How do you grip a surface built largely from small side chains and loops? That is the problem at this site on the bacterial galactitol-specific phosphotransferase enzyme IIB component, where glycines, serines and threonines lie among a few hydrophobic and positively charged residues.

The target sequence: MANEVKILVACGSGVATSTVAQEAVKKILADANIPGKILKGSMSEIPLKQNDVDLILTTTNYRKPLEKPCISVFGLISGINEGKIKQSIIDECHKILGE

Our starting design, a helical minibinder of 78 residues: SPQKKPIMYLADLYEMLASPEVVATLKRQNPKLLRDLIRIGREFIRKARAAPGLDDEDRANIRRMARAWDRLVRLANQ

All structures and outcomes here come from computation, not experiment. Each variant is made from the best design so far, the baseline, and compared with it.

Leu10, in the binder's first helix, rests against target Ser13. What does Leu10Met do to affinity?

Prediction: It raises it, and Met10 joins the baseline. Methionine touches the same serine, so the contacts alone don't explain the gain. Its flexible, unbranched chain may simply fit more comfortably.

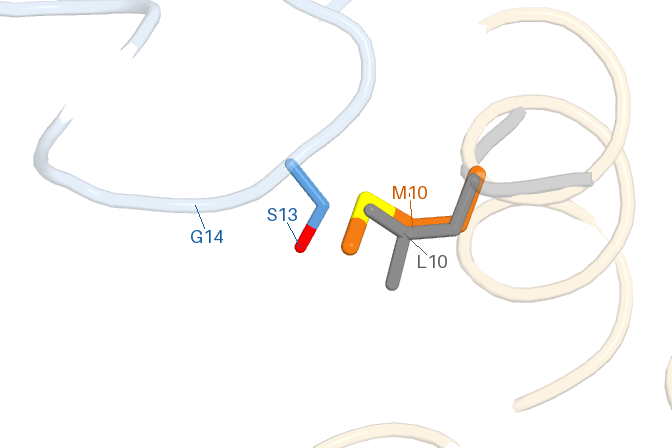
Leu10Met beside target Ser13 and Gly14, with the old side chain in gray, the new one in orange and target residues in blue. Throughout, dashed lines are the polar contacts of just the one model drawn; the text follows the consensus of the predictions, so the two can differ.

Binder Leu26, in the second helix, meets target Ser78, while Phe44, in the third, only grazes target Ser13. If we introduce Leu26Arg and Phe44Gly together, should we expect improvement?

Prediction: No, expect a steep decline, so neither is kept. No reliable bound arrangement emerges. Arginine may put a charge where packing is needed, and glycine may destabilize the helix, but we cannot separate their effects.

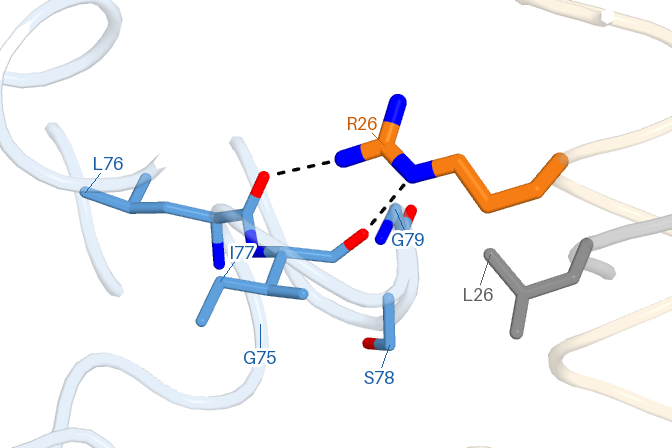
Leu26Arg near the target stretch from Gly75 to Gly79.

Thr25, in the binder's second helix, lies against target Gly79 and Ile80. Does Thr25Met make this a weaker binder?

Prediction: Yes, far weaker, and Thr25 stays. The variant cannot be placed on the target with confidence. One plausible reading is that methionine is too long for a position so close to the target's loop.

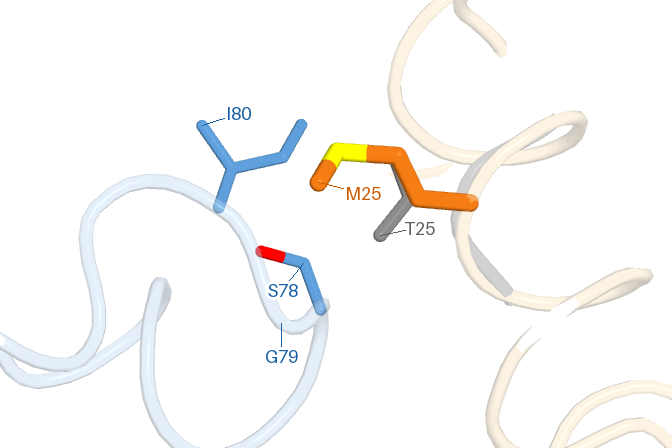
Thr25Met, overlaid on the baseline's pose, with target Ser78, Gly79 and Ile80.

In the first helix, binder Tyr9 contacts target Gly12 and Met43. Is it true that Tyr9Asn leaves binding unaffected?

Prediction: No, binding drops sharply, so we keep tyrosine. The modelled complex is too uncertain to show new contacts, but a small polar amide probably cannot replace the broad packing surface of a ring.

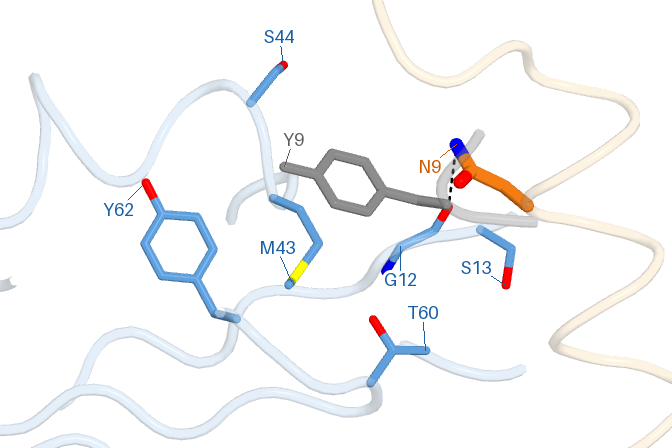
Tyr9Asn among target residues including Gly12, Met43 and Tyr62.

Lys5, early in the binder's first helix, touches target Ser44. With Lys5Glu, is binding tightened or loosened?

Prediction: Tightened, by the look of it, and Glu5 is carried forward. It forms a salt bridge with target Lys64. Binder Met8 also gains contact with target Arg63, and binder Tyr9 with target Tyr62 and Arg63. Reversing the charge likely draws this helix toward the positively charged loop.

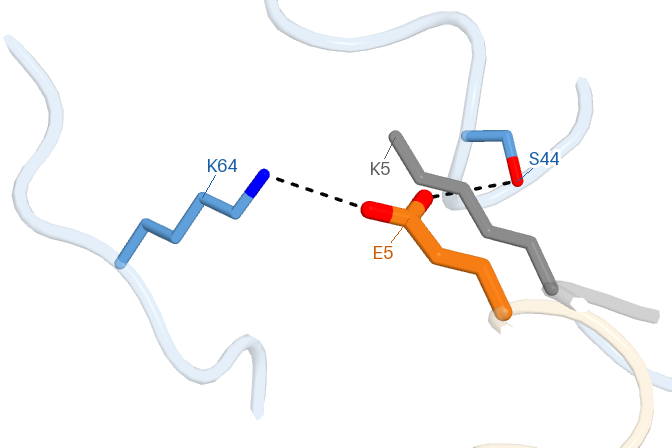
Lys5Glu with target Ser44 and Lys64.

Further along that helix, binder Leu13 sits among target Ser13, Thr60 and Phe74. What does Leu13Phe do to affinity?

Prediction: Affinity rises, and Phe13 enters the baseline. The ring contacts target Ser13, Thr17, Phe74 and Ile77, although binder Leu33 loses touch with target Ala16. A flat ring seems to fit the space between these target residues better than branched leucine.

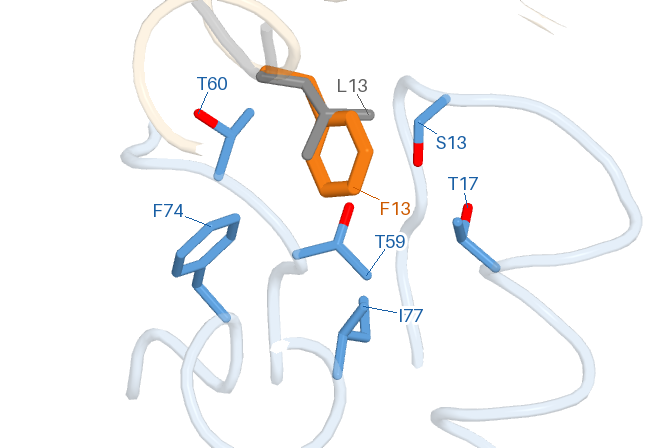
Leu13Phe surrounded by target Ser13, Thr17, Thr60, Phe74 and Ile77.

Ile40, in the binder's third helix, only brushes target Ser13 and Ala16. Should we expect Ile40Glu to improve the binder?

Prediction: Yes, improvement is expected, and Glu40 is kept. It nestles against target Gly14 and Ala16 and hydrogen-bonds to the latter's backbone. A target helix begins here, and exposed backbone NH groups at helix starts welcome a carboxylate, which likely explains the gain. Meanwhile, binder Leu33 picks up target Ala16 and Ile77, while binder Leu37 eases away from target Thr17.

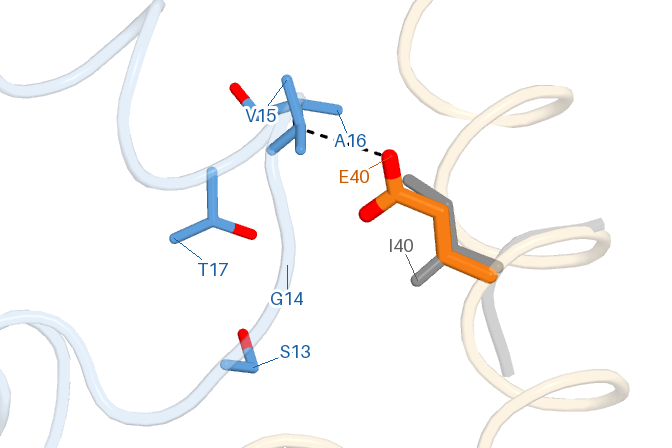
Ile40Glu beside the target segment from Ser13 to Thr17.

Back in the second helix, binder Thr25 still meets target Gly79 and Ile80. Does Thr25Asn weaken binding?

Prediction: Not weaker, just about equivalent, so threonine remains. Asparagine touches target Ile80 and hydrogen-bonds to the backbone of target Ser78. Set beside the methionine result, this suggests that the position suits a compact polar residue.

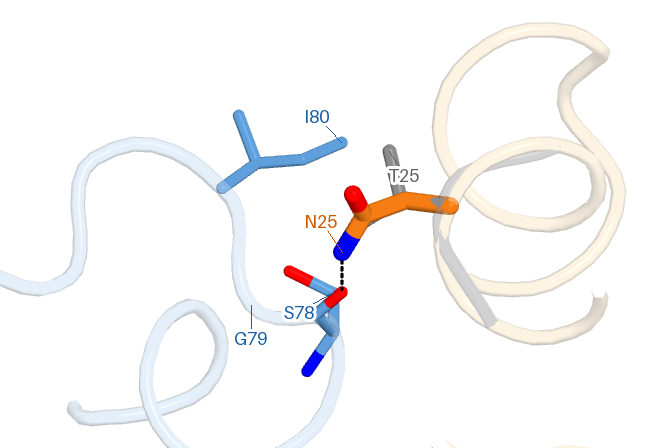
Thr25Asn with target Ser78, Gly79 and Ile80.

Asp12, in the binder's first helix, forms a salt bridge with target Arg63. Is it true that Asp12Thr leaves binding unaffected?

Prediction: Yes, essentially unaffected, and the baseline keeps Asp12. Threonine gives up the bridge and leans on target Thr60, while binder Met16 reaches target Asn61. The new packing may offset the loss, or the bridge may contribute little.

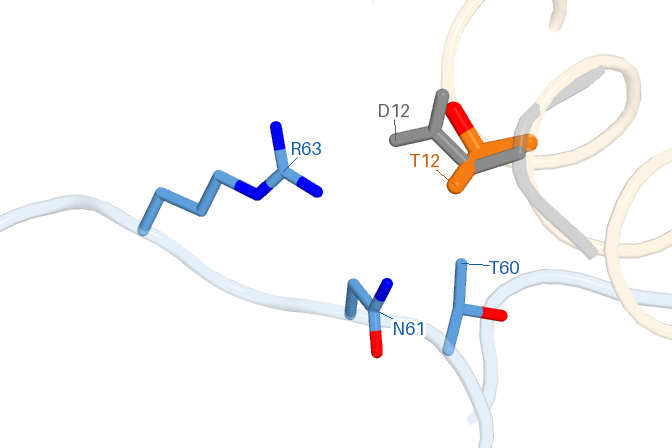
Asp12Thr near target Thr60, Asn61 and Arg63.

One turn later, binder Met16 spans target Thr60 and Phe74. With Met16Leu, does binding tighten or loosen?

Prediction: Seemingly neither, so the baseline stands. Leucine reaches the same partners, suggesting that this packing does not depend on methionine's sulfur or extra length.

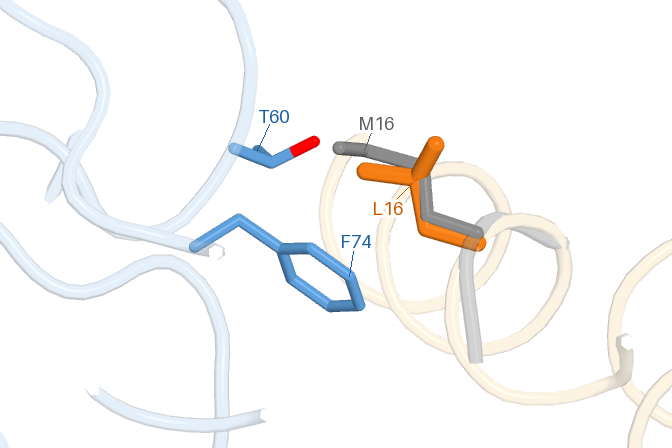
Met16Leu with target Thr60 and Phe74.

Binder Phe13 now lies against target Thr17, Thr60, Phe74 and Ile77. What does Phe13His do to affinity?

Prediction: Nothing meaningful, and Phe13 stays. Histidine contacts target Ser13, Thr17 and Phe74 and hydrogen-bonds to that threonine. It preserves a flat ring, and its polar bond may compensate for the smaller hydrophobic surface.

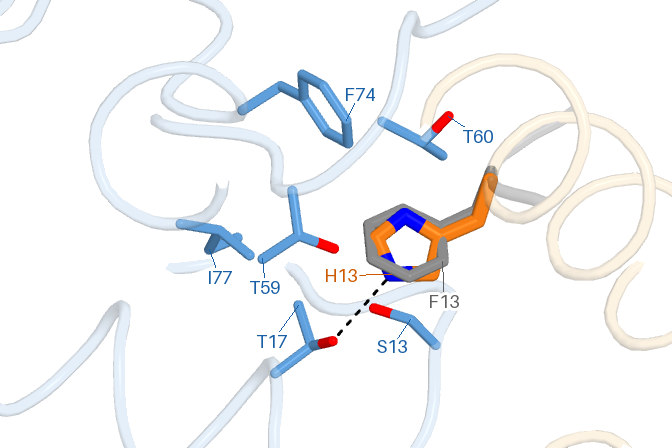
Phe13His among target Ser13, Thr17, Thr60, Phe74 and Ile77.

Glu21, in the binder's second helix, leans on target Ile80. If we introduce Glu21Leu, should the binder improve?

Prediction: No, expect no meaningful change, and leucine is not adopted. It touches the same isoleucine. Glutamate's own carbon chain may already supply whatever packing is useful here.

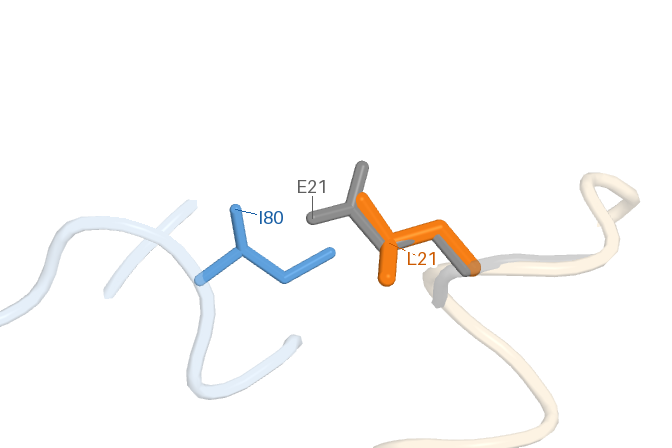
Glu21Leu next to target Ile80.

Return to binder Met16 and its target partners, Thr60 and Phe74. Does Met16Val make the binder weaker?

Prediction: No, it is about equivalent, and the baseline is unchanged. The shorter valine retains only target Phe74, which suggests that hydrophobic contact with target Thr60 adds little from this position.

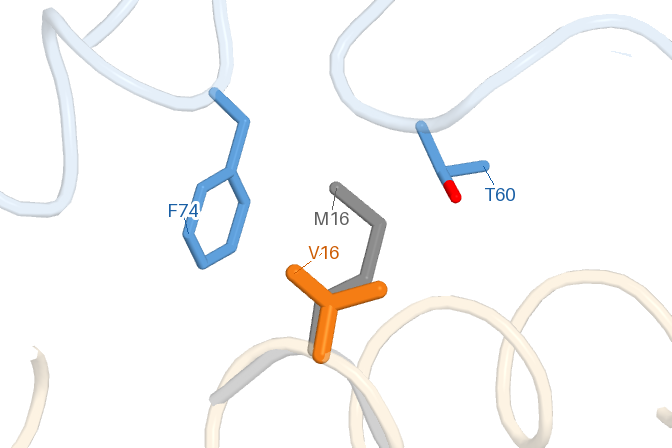
Met16Val with target Thr60 and Phe74.

Binder Tyr9 currently contacts target Met43, Thr60, Tyr62 and Arg63. Would Tyr9Trp leave binding unaffected?

Prediction: Essentially, yes, so Tyr9 remains. Tryptophan covers target Met43, Ser44, Thr60 and Tyr62. Backbone hydrogen bonds link binder Trp9 and Phe13 to target Thr60, but binder Val22 loses target Ile80. The larger ring appears to redistribute contacts without a net benefit.

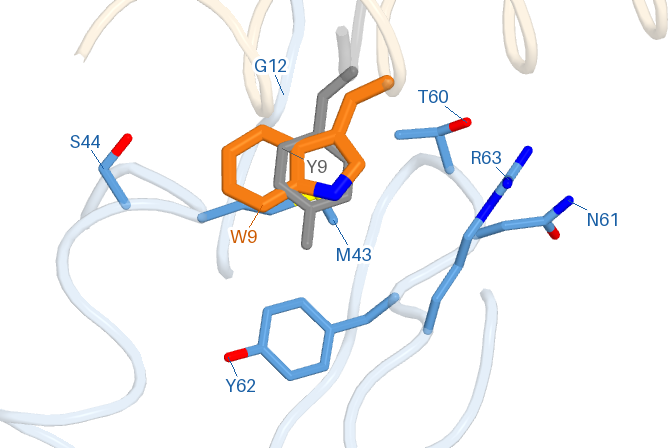
Tyr9Trp with target Met43, Ser44 and the loop from Thr60 to Arg63.

Binder Glu21 still rests on target Ile80. With Glu21Lys, is binding tightened or loosened?

Prediction: Apparently neither, and we keep Glu21. Lysine maintains the contact. Negative, neutral and positive side chains all fare alike, so charge probably matters little here.

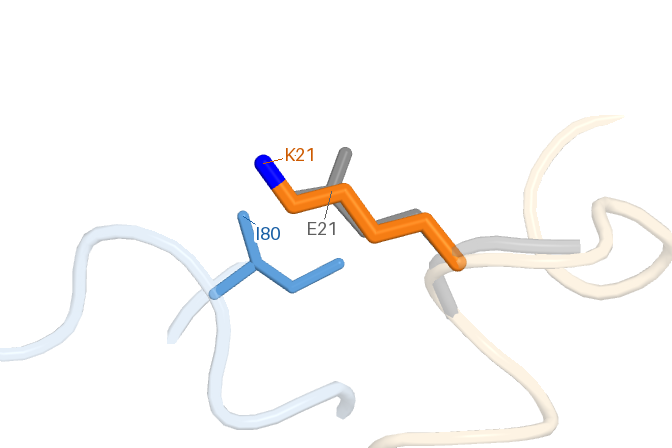
Glu21Lys next to target Ile80.

Consider binder Tyr9 again, against target Met43, Thr60, Tyr62 and Arg63. What does Tyr9Phe, which removes its hydroxyl, do to affinity?

Prediction: Affinity holds steady, and tyrosine stays. Phenylalanine meets target Gly12, Met43, Thr60 and Tyr62. Together with the tryptophan and asparagine variants, this points to the aromatic ring as the important feature.

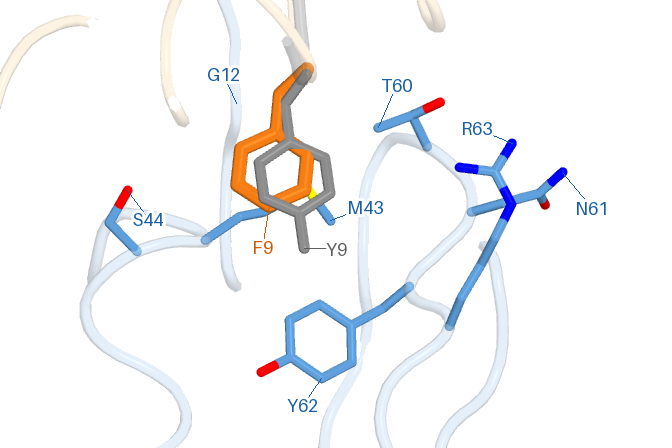
Tyr9Phe among target Gly12, Met43, Thr60, Tyr62 and Arg63.

Binder Met16 touches target Thr60 and Phe74, while Leu37, in the binder's third helix, just skims target Thr17. If we introduce Met16Gln and Leu37Ile, should we expect improvement?

Prediction: Yes, and both mutations join the baseline. Gln16 hydrogen-bonds to target Thr60 while staying against Phe74. Ile37 settles onto target Thr17, as does binder Leu33, which lets go of target Ile77. The gain could come from the hydrogen bond, the closer packing or both, since neither mutation is tested alone.

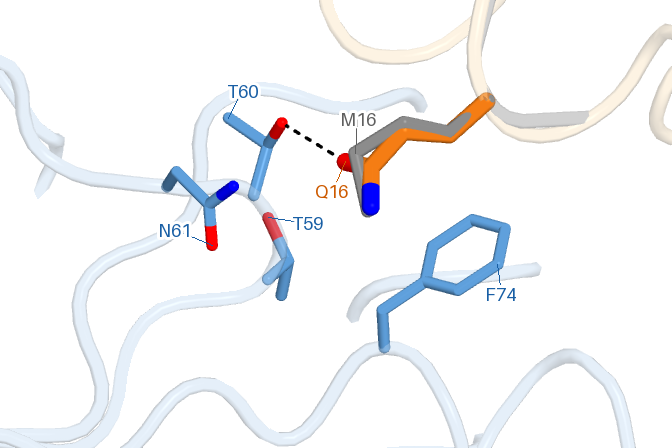
Met16Gln with target Thr59, Thr60, Asn61 and Phe74.

Arg64, in the binder's fourth helix, sits near another positive charge, target Arg63. Does Arg64Gly make for a weaker binder?

Prediction: Not weaker, just comparable, so the arginine is retained. Glycine makes no lasting target contact. Binder Asp12 gains hydrogen bonds to target Thr60 and the Asn61 backbone, while binder Met8 loses target Arg63. Perhaps the repulsion is mild, or glycine's cost to the helix cancels the relief.

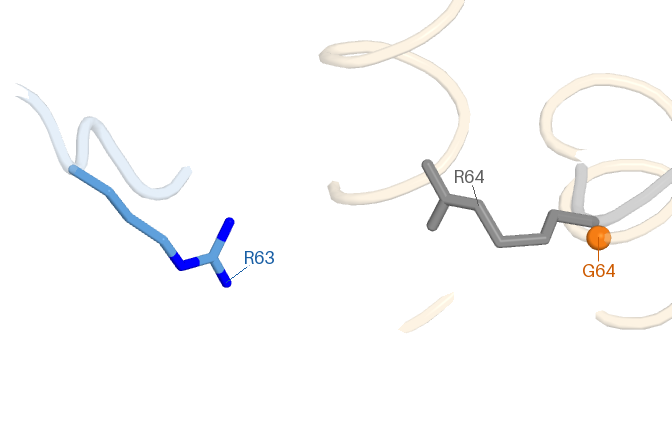
Arg64Gly near target Arg63.

Asp36, in the binder's third helix, touches target Ala16. Is it true that Asp36Asn leaves binding unaffected?

Prediction: Yes, essentially, and Asp36 stays. The similarly shaped asparagine keeps the contact, so the negative charge seems dispensable.

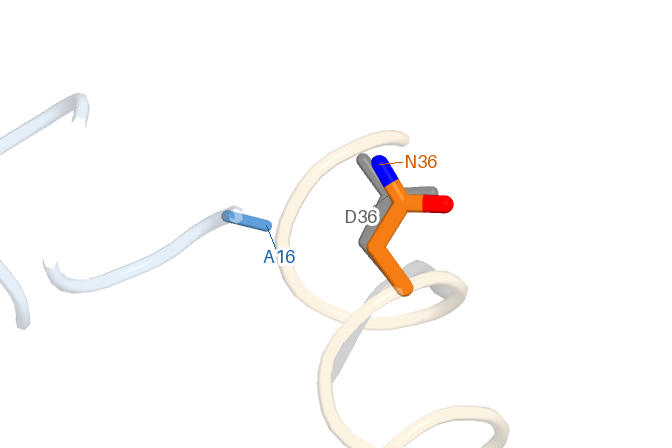
Asp36Asn beside target Ala16.

The best design overall combines Lys5Glu, Leu10Met, Leu13Phe, Met16Gln, Leu37Ile and Ile40Glu. It is predicted to bind far better than the start, with a confidently modelled interface.

Its sequence: SPQKEPIMYMADFYEQLASPEVVATLKRQNPKLLRDIIREGREFIRKARAAPGLDDEDRANIRRMARAWDRLVRLANQ

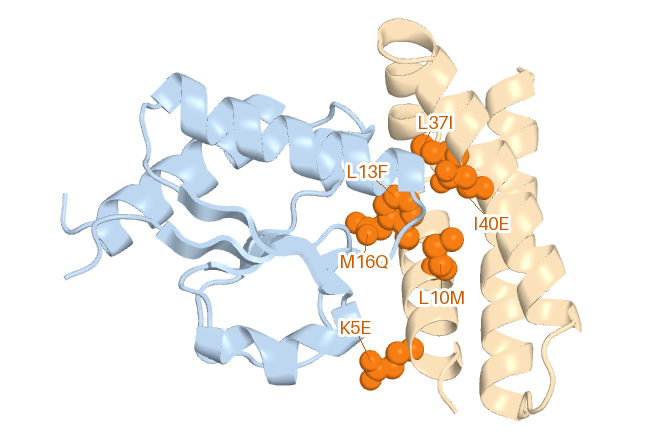
The whole final complex, with the target in pale blue, the binder in pale orange and side chains that differ from the start as orange spheres.

So what does this target want? At the center, the predictions favor rings on the binder's first helix. Position 9 takes tyrosine, phenylalanine or tryptophan against target Met43, Thr60 and Tyr62. Position 13 takes phenylalanine or histidine between target Thr17 and Phe74. Nearby, methionine is preferred to leucine at position 10.

Around these, the predictions favor well-placed carboxylates. Binder Glu5 pairs with target Lys64, and binder Glu40 caps a target helix through the backbone of Val15 and Ala16. Binder Gln16 and Ile37 are favored as a pair, facing target Thr60 and Thr17 respectively. Against the target's Ser78 to Ile80 stretch, binder position 25 suits a compact polar residue such as threonine or asparagine. Binder positions 12, 21, 36 and 64 tolerate the charge changes tried.

The changes to avoid, according to the predictions, are trading the ring at position 9 for a small polar side chain, putting a long one like methionine at position 25, and combining Leu26Arg with Phe44Gly.